Designing an antibody against the FBXO3 ApaG domain

The target is the ApaG domain of human F-box only protein 3 (FBXO3): VATTGDITVSVSTSFLPELSSVHPPHYFFTYRIRIEMSKDALPEKACQLDSRYWRITNAKGDVEEVQGPGVVGEFPIISPGRVYEYTSCTTFSTTSGYMEGYYTFHFLYFKDKIFNVAIPRFHMACPTFRV

The starting antibody Fv, with its heavy chain (HC) and light chain (LC) each numbered sequentially: VH: QVQLQESGAGLVKPSETLSLTCGVAGGSVGAANNSWIRQPPGKGLEWIGEIKFLGGTNYNPSLKSRVTISVDTSKSQFSLKLSSVTAADTAVYYCARADHRLHAPGVLAYWGQGTLVTVSS VL: DIQMTQSPSILSASVGDRVTITCRASQSIRGLLAWYQQKPGKAPTLVIYDASKLHSGVPSRFSGTESGTEFTLTISSLQPDDFATYYCQQGKGSSLTFGQGTKLEIK

Predicted complex (target, then binder):
Amino acid sequence: VATTGDITVSVSTSFLPELSSVHPPHYFFTYRIRIEMSKDALPEKACQLDSRYWRITNAKGDVEEVQGPGVVGEFPIISPGRVYEYTSCTTFSTTSGYMEGYYTFHFLYFKDKIFNVAIPRFHMACPTFRV
Amino acid sequence: QVQLQESGAGLVKPSETLSLTCGVAGGSVGAANNSWIRQPPGKGLEWIGEIKFLGGTNYNPSLKSRVTISVDTSKSQFSLKLSSVTAADTAVYYCARADHRLHAPGVLAYWGQGTLVTVSS
Amino acid sequence: DIQMTQSPSILSASVGDRVTITCRASQSIRGLLAWYQQKPGKAPTLVIYDASKLHSGVPSRFSGTESGTEFTLTISSLQPDDFATYYCQQGKGSSLTFGQGTKLEIK
């Protein structure tokens, strides 16, 4: 969980063994992201998500960076009291890894003002913890 | 490398159901979004629909009432059923799959070779 | 539903030429556009995704750009292997659509 101004980002993860393999090693995880703005935020704080940035690190220290438009093909508008959720996935060649990054938003009523909303580092691990 | 192979009957009678399967090798079938696309002879590409890694489906609105896409993880396959076919459904049918490493779920990184299905009495 | 309109339908060019193919979306898709190459009798292959990112193994002579709802695919110095039909495809929302295609022919 991380809060940037009036926006809070929460993450939950799951390991899906039925979509994973050991030989070759492909450990499949889902992550669900909840983006919400406080009901107490001023109406002029309404904003729209423009892009995402991810830094994805496996247990060997291999890093992958992702920058792209929107999330899951969408550009959600976040306003006071609104919640937006989506689920996506990642794989690691190791039994654990983590993701971190930020979303870039612009204010609806001040479209030239942009800002980043932090995505807290979150860890994903296979329940069997020996590699 | 992920490899895709379409299979199924190449000839279907009008009003019957077109049924195709796509075998997936080199990756878990359920671990990506999988799509079906068709191309009538001499014409362009038409997206039929997809099944996403969590099992949700999206279909082309013009075909939605006739389309079912499903996954069989035990056989490493995903399938297309298109009901009530007419001659207008004659096309090369492709299966295709997203690559999660691109983090671009609407992008079709892997394609099968395609299989011609003819609708004729 | 988002319609994609490609131009031109047919483009004749010579090896070494710089060519540009255009695709216009009926509404904003904000960079969620892919380009595919298809040779006769073959499946399409991915060239560009997210409007401007080259897919692995695609030569650097290919590039993509975006301006508003208009997207371009450019081949800076046309090679014999580049004669094919090119399709754009939008990836916004729950429904994907392709442009009608541009056939790039040898002059």

Every structure and outcome here is a computed prediction, and none comes from measurement.

Problem: What does HC G30R/LC R30G do to the starting design?

Solution: Predicted affinity rises, and this becomes the working design. In CDR-H1, HC Arg30 packs against target Leu19, which glycine only grazed. In CDR-L1, removing LC Arg30 sacrifices a hydrogen bond to target Gln48, a salt bridge to target Asp50 and packing against target Phe75, so the contacts alone do not explain the gain.

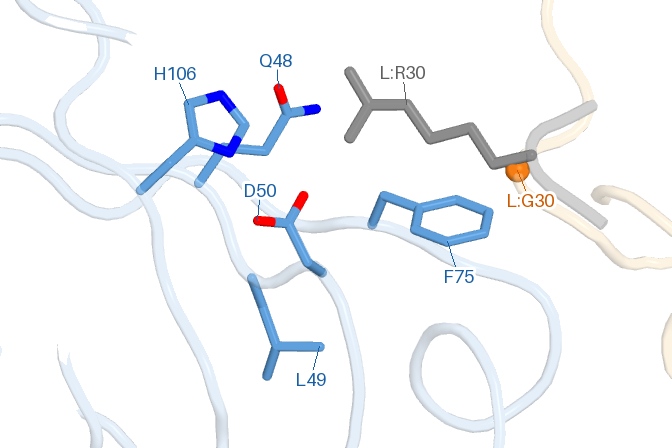
LC R30G near target Gln48, Asp50 and Phe75, with the old side chain gray, the new one orange and target residues blue. Dashes in these pictures mark polar contacts in a single prediction; the text counts only contacts that most of the models share.

Problem: How does HC F53L/H103R compare with the working design?

Solution: Predicted affinity holds steady, and neither substitution is kept. In CDR-H2, leucine retains HC Phe53's contact with target Phe28 but loses Ser88 and Cys89. In CDR-H3, the longer HC Arg103 adds a salt bridge to target Glu64, a hydrogen bond to Thr90 and packing against Ile56. Gains and losses may cancel.

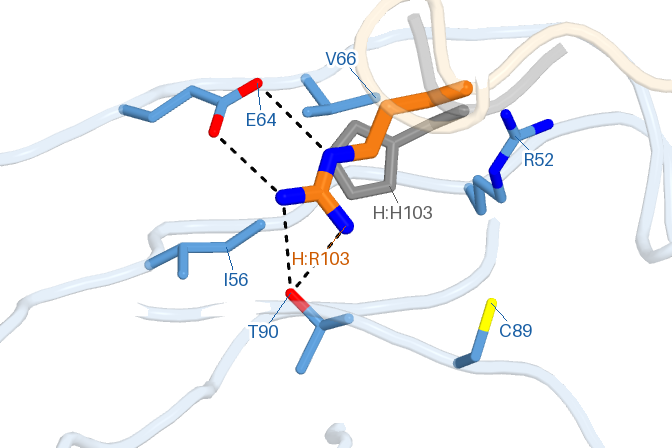
HC H103R with target Arg52, Ile56, Glu64 and Thr90.

Problem: What follows from HC R30S/LC G30R?

Solution: The pair is predicted to impair binding and is dropped. HC Ser30 scarcely reaches target Leu19, and HC Phe53 trades target Phe28 for Thr87. LC Arg30 recovers its contacts with target Gln48, Asp50 and Phe75, without rescuing the design.

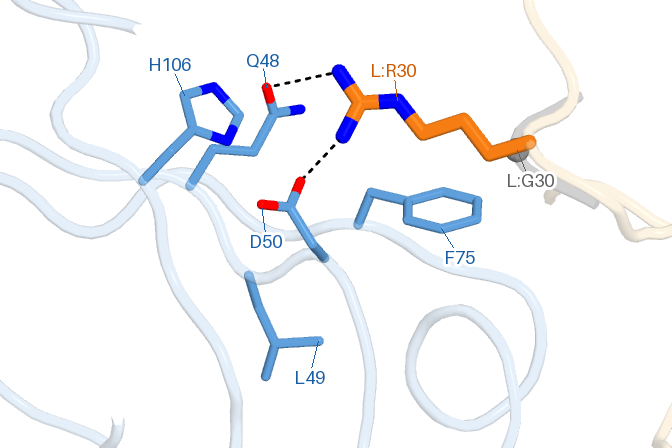
LC G30R beside target Gln48, Asp50 and Phe75.

Problem: How does HC R30G/P105E fare?

Solution: Predicted binding is much the same, so the working design stands. HC Gly30 gives up packing against target Leu19, while HC Glu105 in CDR-H3 keeps proline's contact with target Val72 and adds Gly73. Unless these effects offset each other, HC Arg30 probably contributes little.

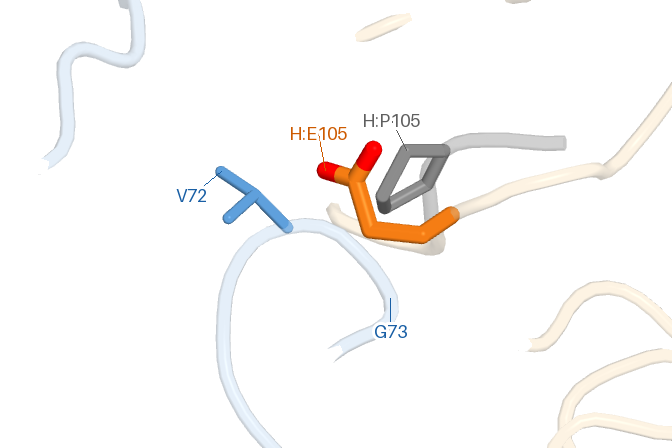
HC P105E next to target Val72 and Gly73.

Problem: What happens with HC H103K and LC D50M/G91N?

Solution: Predicted affinity falls, and all are discarded. HC Lys103 preserves histidine's backbone hydrogen bond to target Arg52 and its contact with Val66. LC Met50 in CDR-L2 extends packing from target Pro69 to Gly68, while LC position 91 still only skims target Gly73. Elsewhere, HC His100 and Pro105 stop packing against target Thr91 and Val72, respectively, so a disturbed CDR-H3 may be responsible.

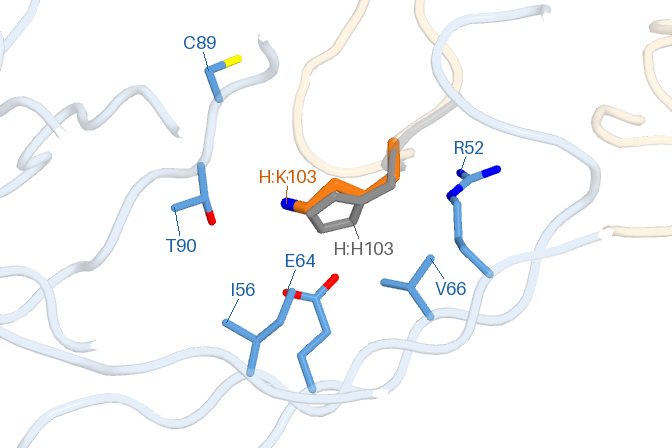
HC H103K with target Arg52, Glu64 and Val66.

Problem: What does HC F53L/H103R do together with LC G30R?

Solution: Predicted affinity falls sharply, and the set is rejected. The HC pair alone was neutral, which implicates LC Arg30. It again bridges to target Asp50, but in CDR-L3, LC Lys92 loses target Phe75 and LC Gly93 loses its backbone hydrogen bond to target Gly73. The bulky arginine may make its contacts at the neighboring loop's expense.

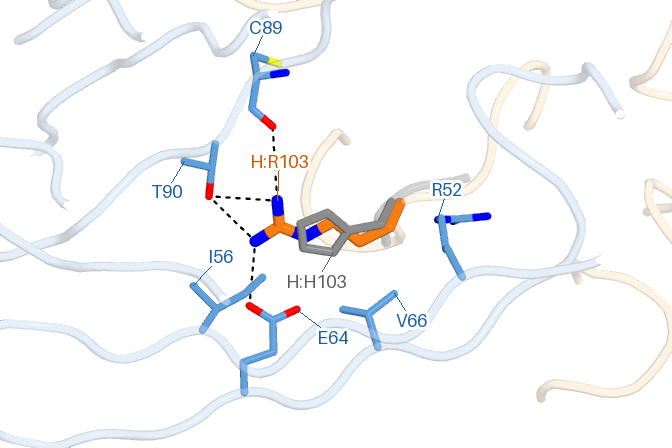
HC H103R among target Arg52, Glu64, Cys89 and Thr90.

Problem: What is the effect of HC S28A/A31G/L108F?

Solution: This step is predicted to improve binding slightly and is carried forward. In CDR-H1, HC Ala28 brushes target Leu19 as serine did, and HC Gly31 gives up alanine's packing against target Phe28. HC position 108 in CDR-H3 has no lasting target contact before or after. The contacts leave the gain unexplained.

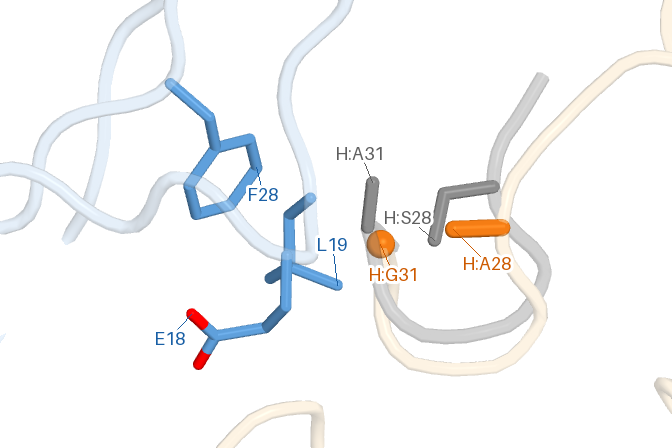
HC S28A/A31G near target Glu18, Leu19 and Phe28.

Problem: Where does HC A28V/H103V/P105Y lead?

Solution: Predicted affinity hardly moves, and nothing is retained. HC Val28 settles against target Leu19, HC Tyr105 covers target Val72 and Gly73, and HC Arg101 gains a salt bridge to target Glu64. The short HC Val103, however, loses histidine's contacts with target Arg52, Glu64 and Val66, perhaps balancing these additions.

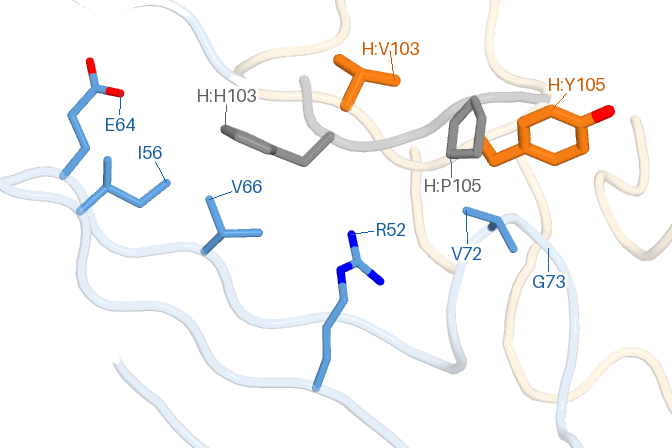
HC H103V/P105Y with target Arg52, Val66, Val72 and Gly73.

Problem: What comes of HC H100V/G106H, both in CDR-H3?

Solution: Predicted affinity rises slightly, and both join the working design. HC Val100 packs against target Cys89 and Thr90, where histidine only grazed Cys89. HC His106 lightly meets target Val72 and Gly73, while HC His103 loses its hydrogen bond to target Glu64. Compact, nonpolar valine may suit the target strand, though neither substitution is tested alone.

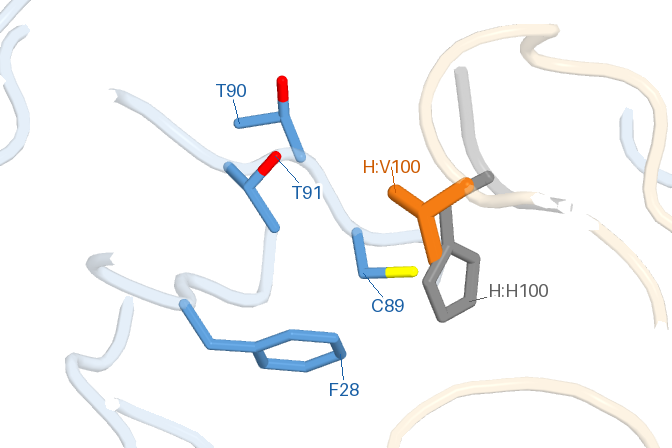
HC H100V beside target Cys89, Thr90 and Thr91.

Problem: How does the design respond to HC H103R/LC L32S?

Solution: The step is predicted to impair binding and is set aside. HC Arg103 again reaches target Glu64 and Thr90, although HC Val100 loses that threonine. In CDR-L1, small, polar LC Ser32 cannot reproduce leucine's packing against target Pro69, Gly73 and Phe75. Since HC H103R appeared earlier in a neutral step, losing the leucine is the likelier cause.

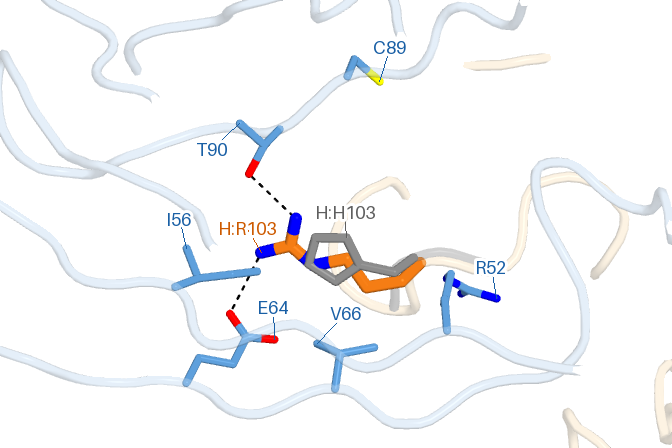
HC H103R near target Glu64, Val66 and Thr90.

Problem: What does HC V100Q/H103M do?

Solution: Predicted binding stays level, and the working design is unchanged. HC Gln100 exchanges valine's packing for a hydrogen bond to target Thr91. HC Met103 keeps the contacts with target Arg52 and Val66 and adds Trp54. The Arg52 bond uses the binder's backbone, which likely explains why several side chains support it, though valine did not.

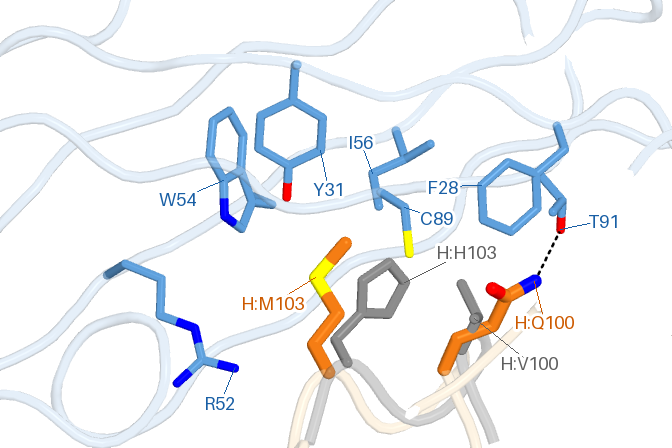
HC V100Q/H103M with target Arg52, Trp54, Cys89 and Thr91.

Problem: What results from HC R101S/LC G30T?

Solution: There is no clear change in predicted affinity, so neither is adopted. HC position 101 in CDR-H3 stays at the fringe of target Glu64. LC Thr30 rests against target Phe75, which glycine merely brushed, suggesting room for a small side chain here.

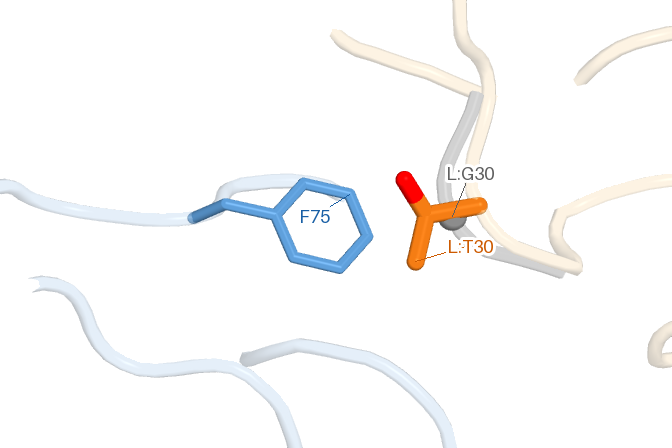
LC G30T beside target Phe75.

Problem: How does HC R30W/F53N/H103F compare?

Solution: Predicted affinity is about equal, and the set is not kept. HC Trp30 loses the salt bridge that arginine now makes with target Glu18, and HC Asn53 loses packing against target Phe28, Ser88 and Cys89. The aromatic HC Phe103 adds contacts with target Ile56 and Thr90, which may compensate.

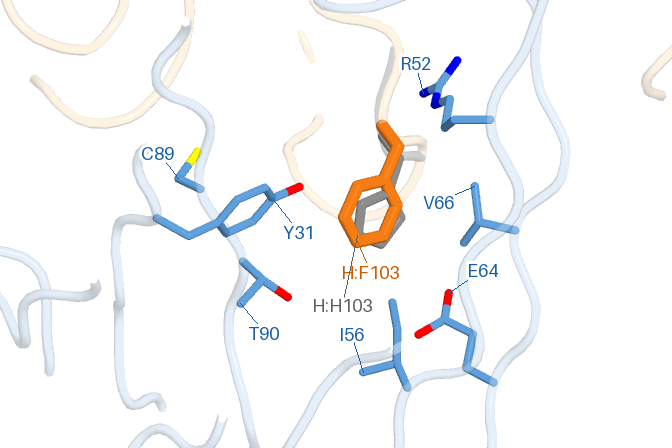
HC H103F among target Arg52, Ile56, Val66 and Thr90.

Problem: What happens with LC G31M/K92W?

Solution: The pair is predicted to impair binding severely and is discarded. LC Met31 in CDR-L1 packs against target Pro69, which glycine hardly reached, and LC Trp92 contacts target Phe75 as lysine did. These contacts do not explain the drop. Added bulk or the lost positive charge could matter, and neither substitution is isolated.

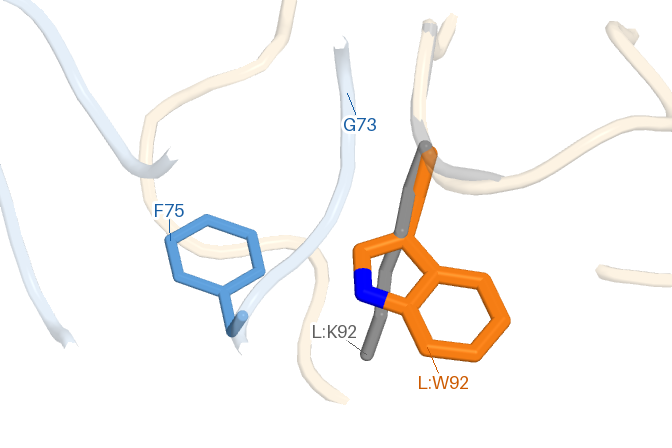
LC K92W near target Gly73 and Phe75.

Problem: What is the effect of HC A28S/R30G with LC I29V?

Solution: Predicted affinity is essentially unchanged, so the working design stays. HC Ser28 lies against target Leu19 like alanine, and LC Val29 in CDR-L1 only skims target Phe75, like isoleucine. HC Gly30 removes the salt bridge to target Glu18, which therefore appears dispensable.

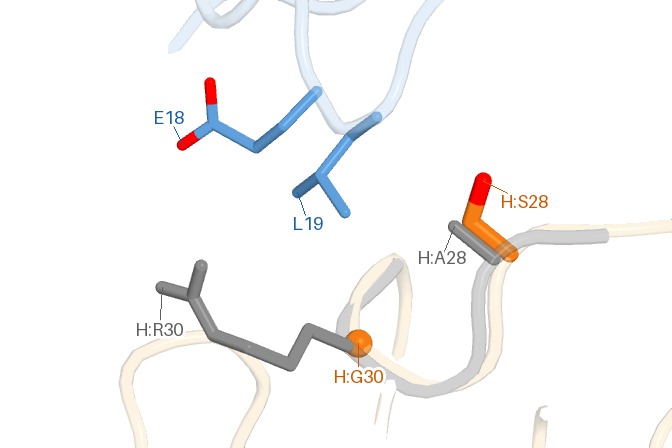
HC A28S/R30G with target Glu18 and Leu19.

The best design carries HC S28A/G30R/A31G/H100V/G106H/L108F and LC R30G. Its interface is confidently modelled, and its predicted affinity is far above that of the start. Its sequence is: VH: QVQLQESGAGLVKPSETLSLTCGVAGGAVRGANNSWIRQPPGKGLEWIGEIKFLGGTNYNPSLKSRVTISVDTSKSQFSLKLSSVTAADTAVYYCARADVRLHAPHVFAYWGQGTLVTVSS VL: DIQMTQSPSILSASVGDRVTITCRASQSIGGLLAWYQQKPGKAPTLVIYDASKLHSGVPSRFSGTESGTEFTLTISSLQPDDFATYYCQQGKGSSLTFGQGTKLEIK

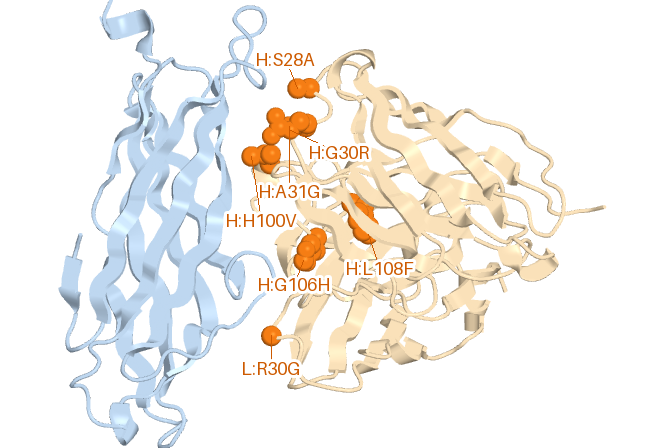
The whole final complex, with the target pale blue, the binder pale orange and side chains that differ from the start as orange spheres.

The predictions favor a binder that covers the target's strands with HC and the Pro69 to Phe75 stretch with LC. On the strands, nonpolar HC Phe53, Leu54 and Val100 together cover target Phe28 and Thr87 to Thr90. HC position 103 bonds through its backbone to target Arg52 and packs against Val66, contacts kept by histidine and by long or aromatic side chains. This side appears tolerant, as replacements at HC positions 53, 100 and 103 all occur in neutral combinations.

The LC side appears stricter. The predictions favor hydrophobic LC Leu32 against target Pro69, Gly73 and Phe75, with glycine or threonine at LC position 30. They also favor keeping LC Gly31, Asp50 and Lys92, although these are changed only in groups. LC Lys53 and Gly93 supply hydrogen bonds to the target backbone at Gln67 and Gly73, respectively. The choices to avoid are methionine at LC position 31 combined with tryptophan at 92, probably a small polar residue at LC position 32, and arginine at LC position 30, however attractive its salt bridge looks.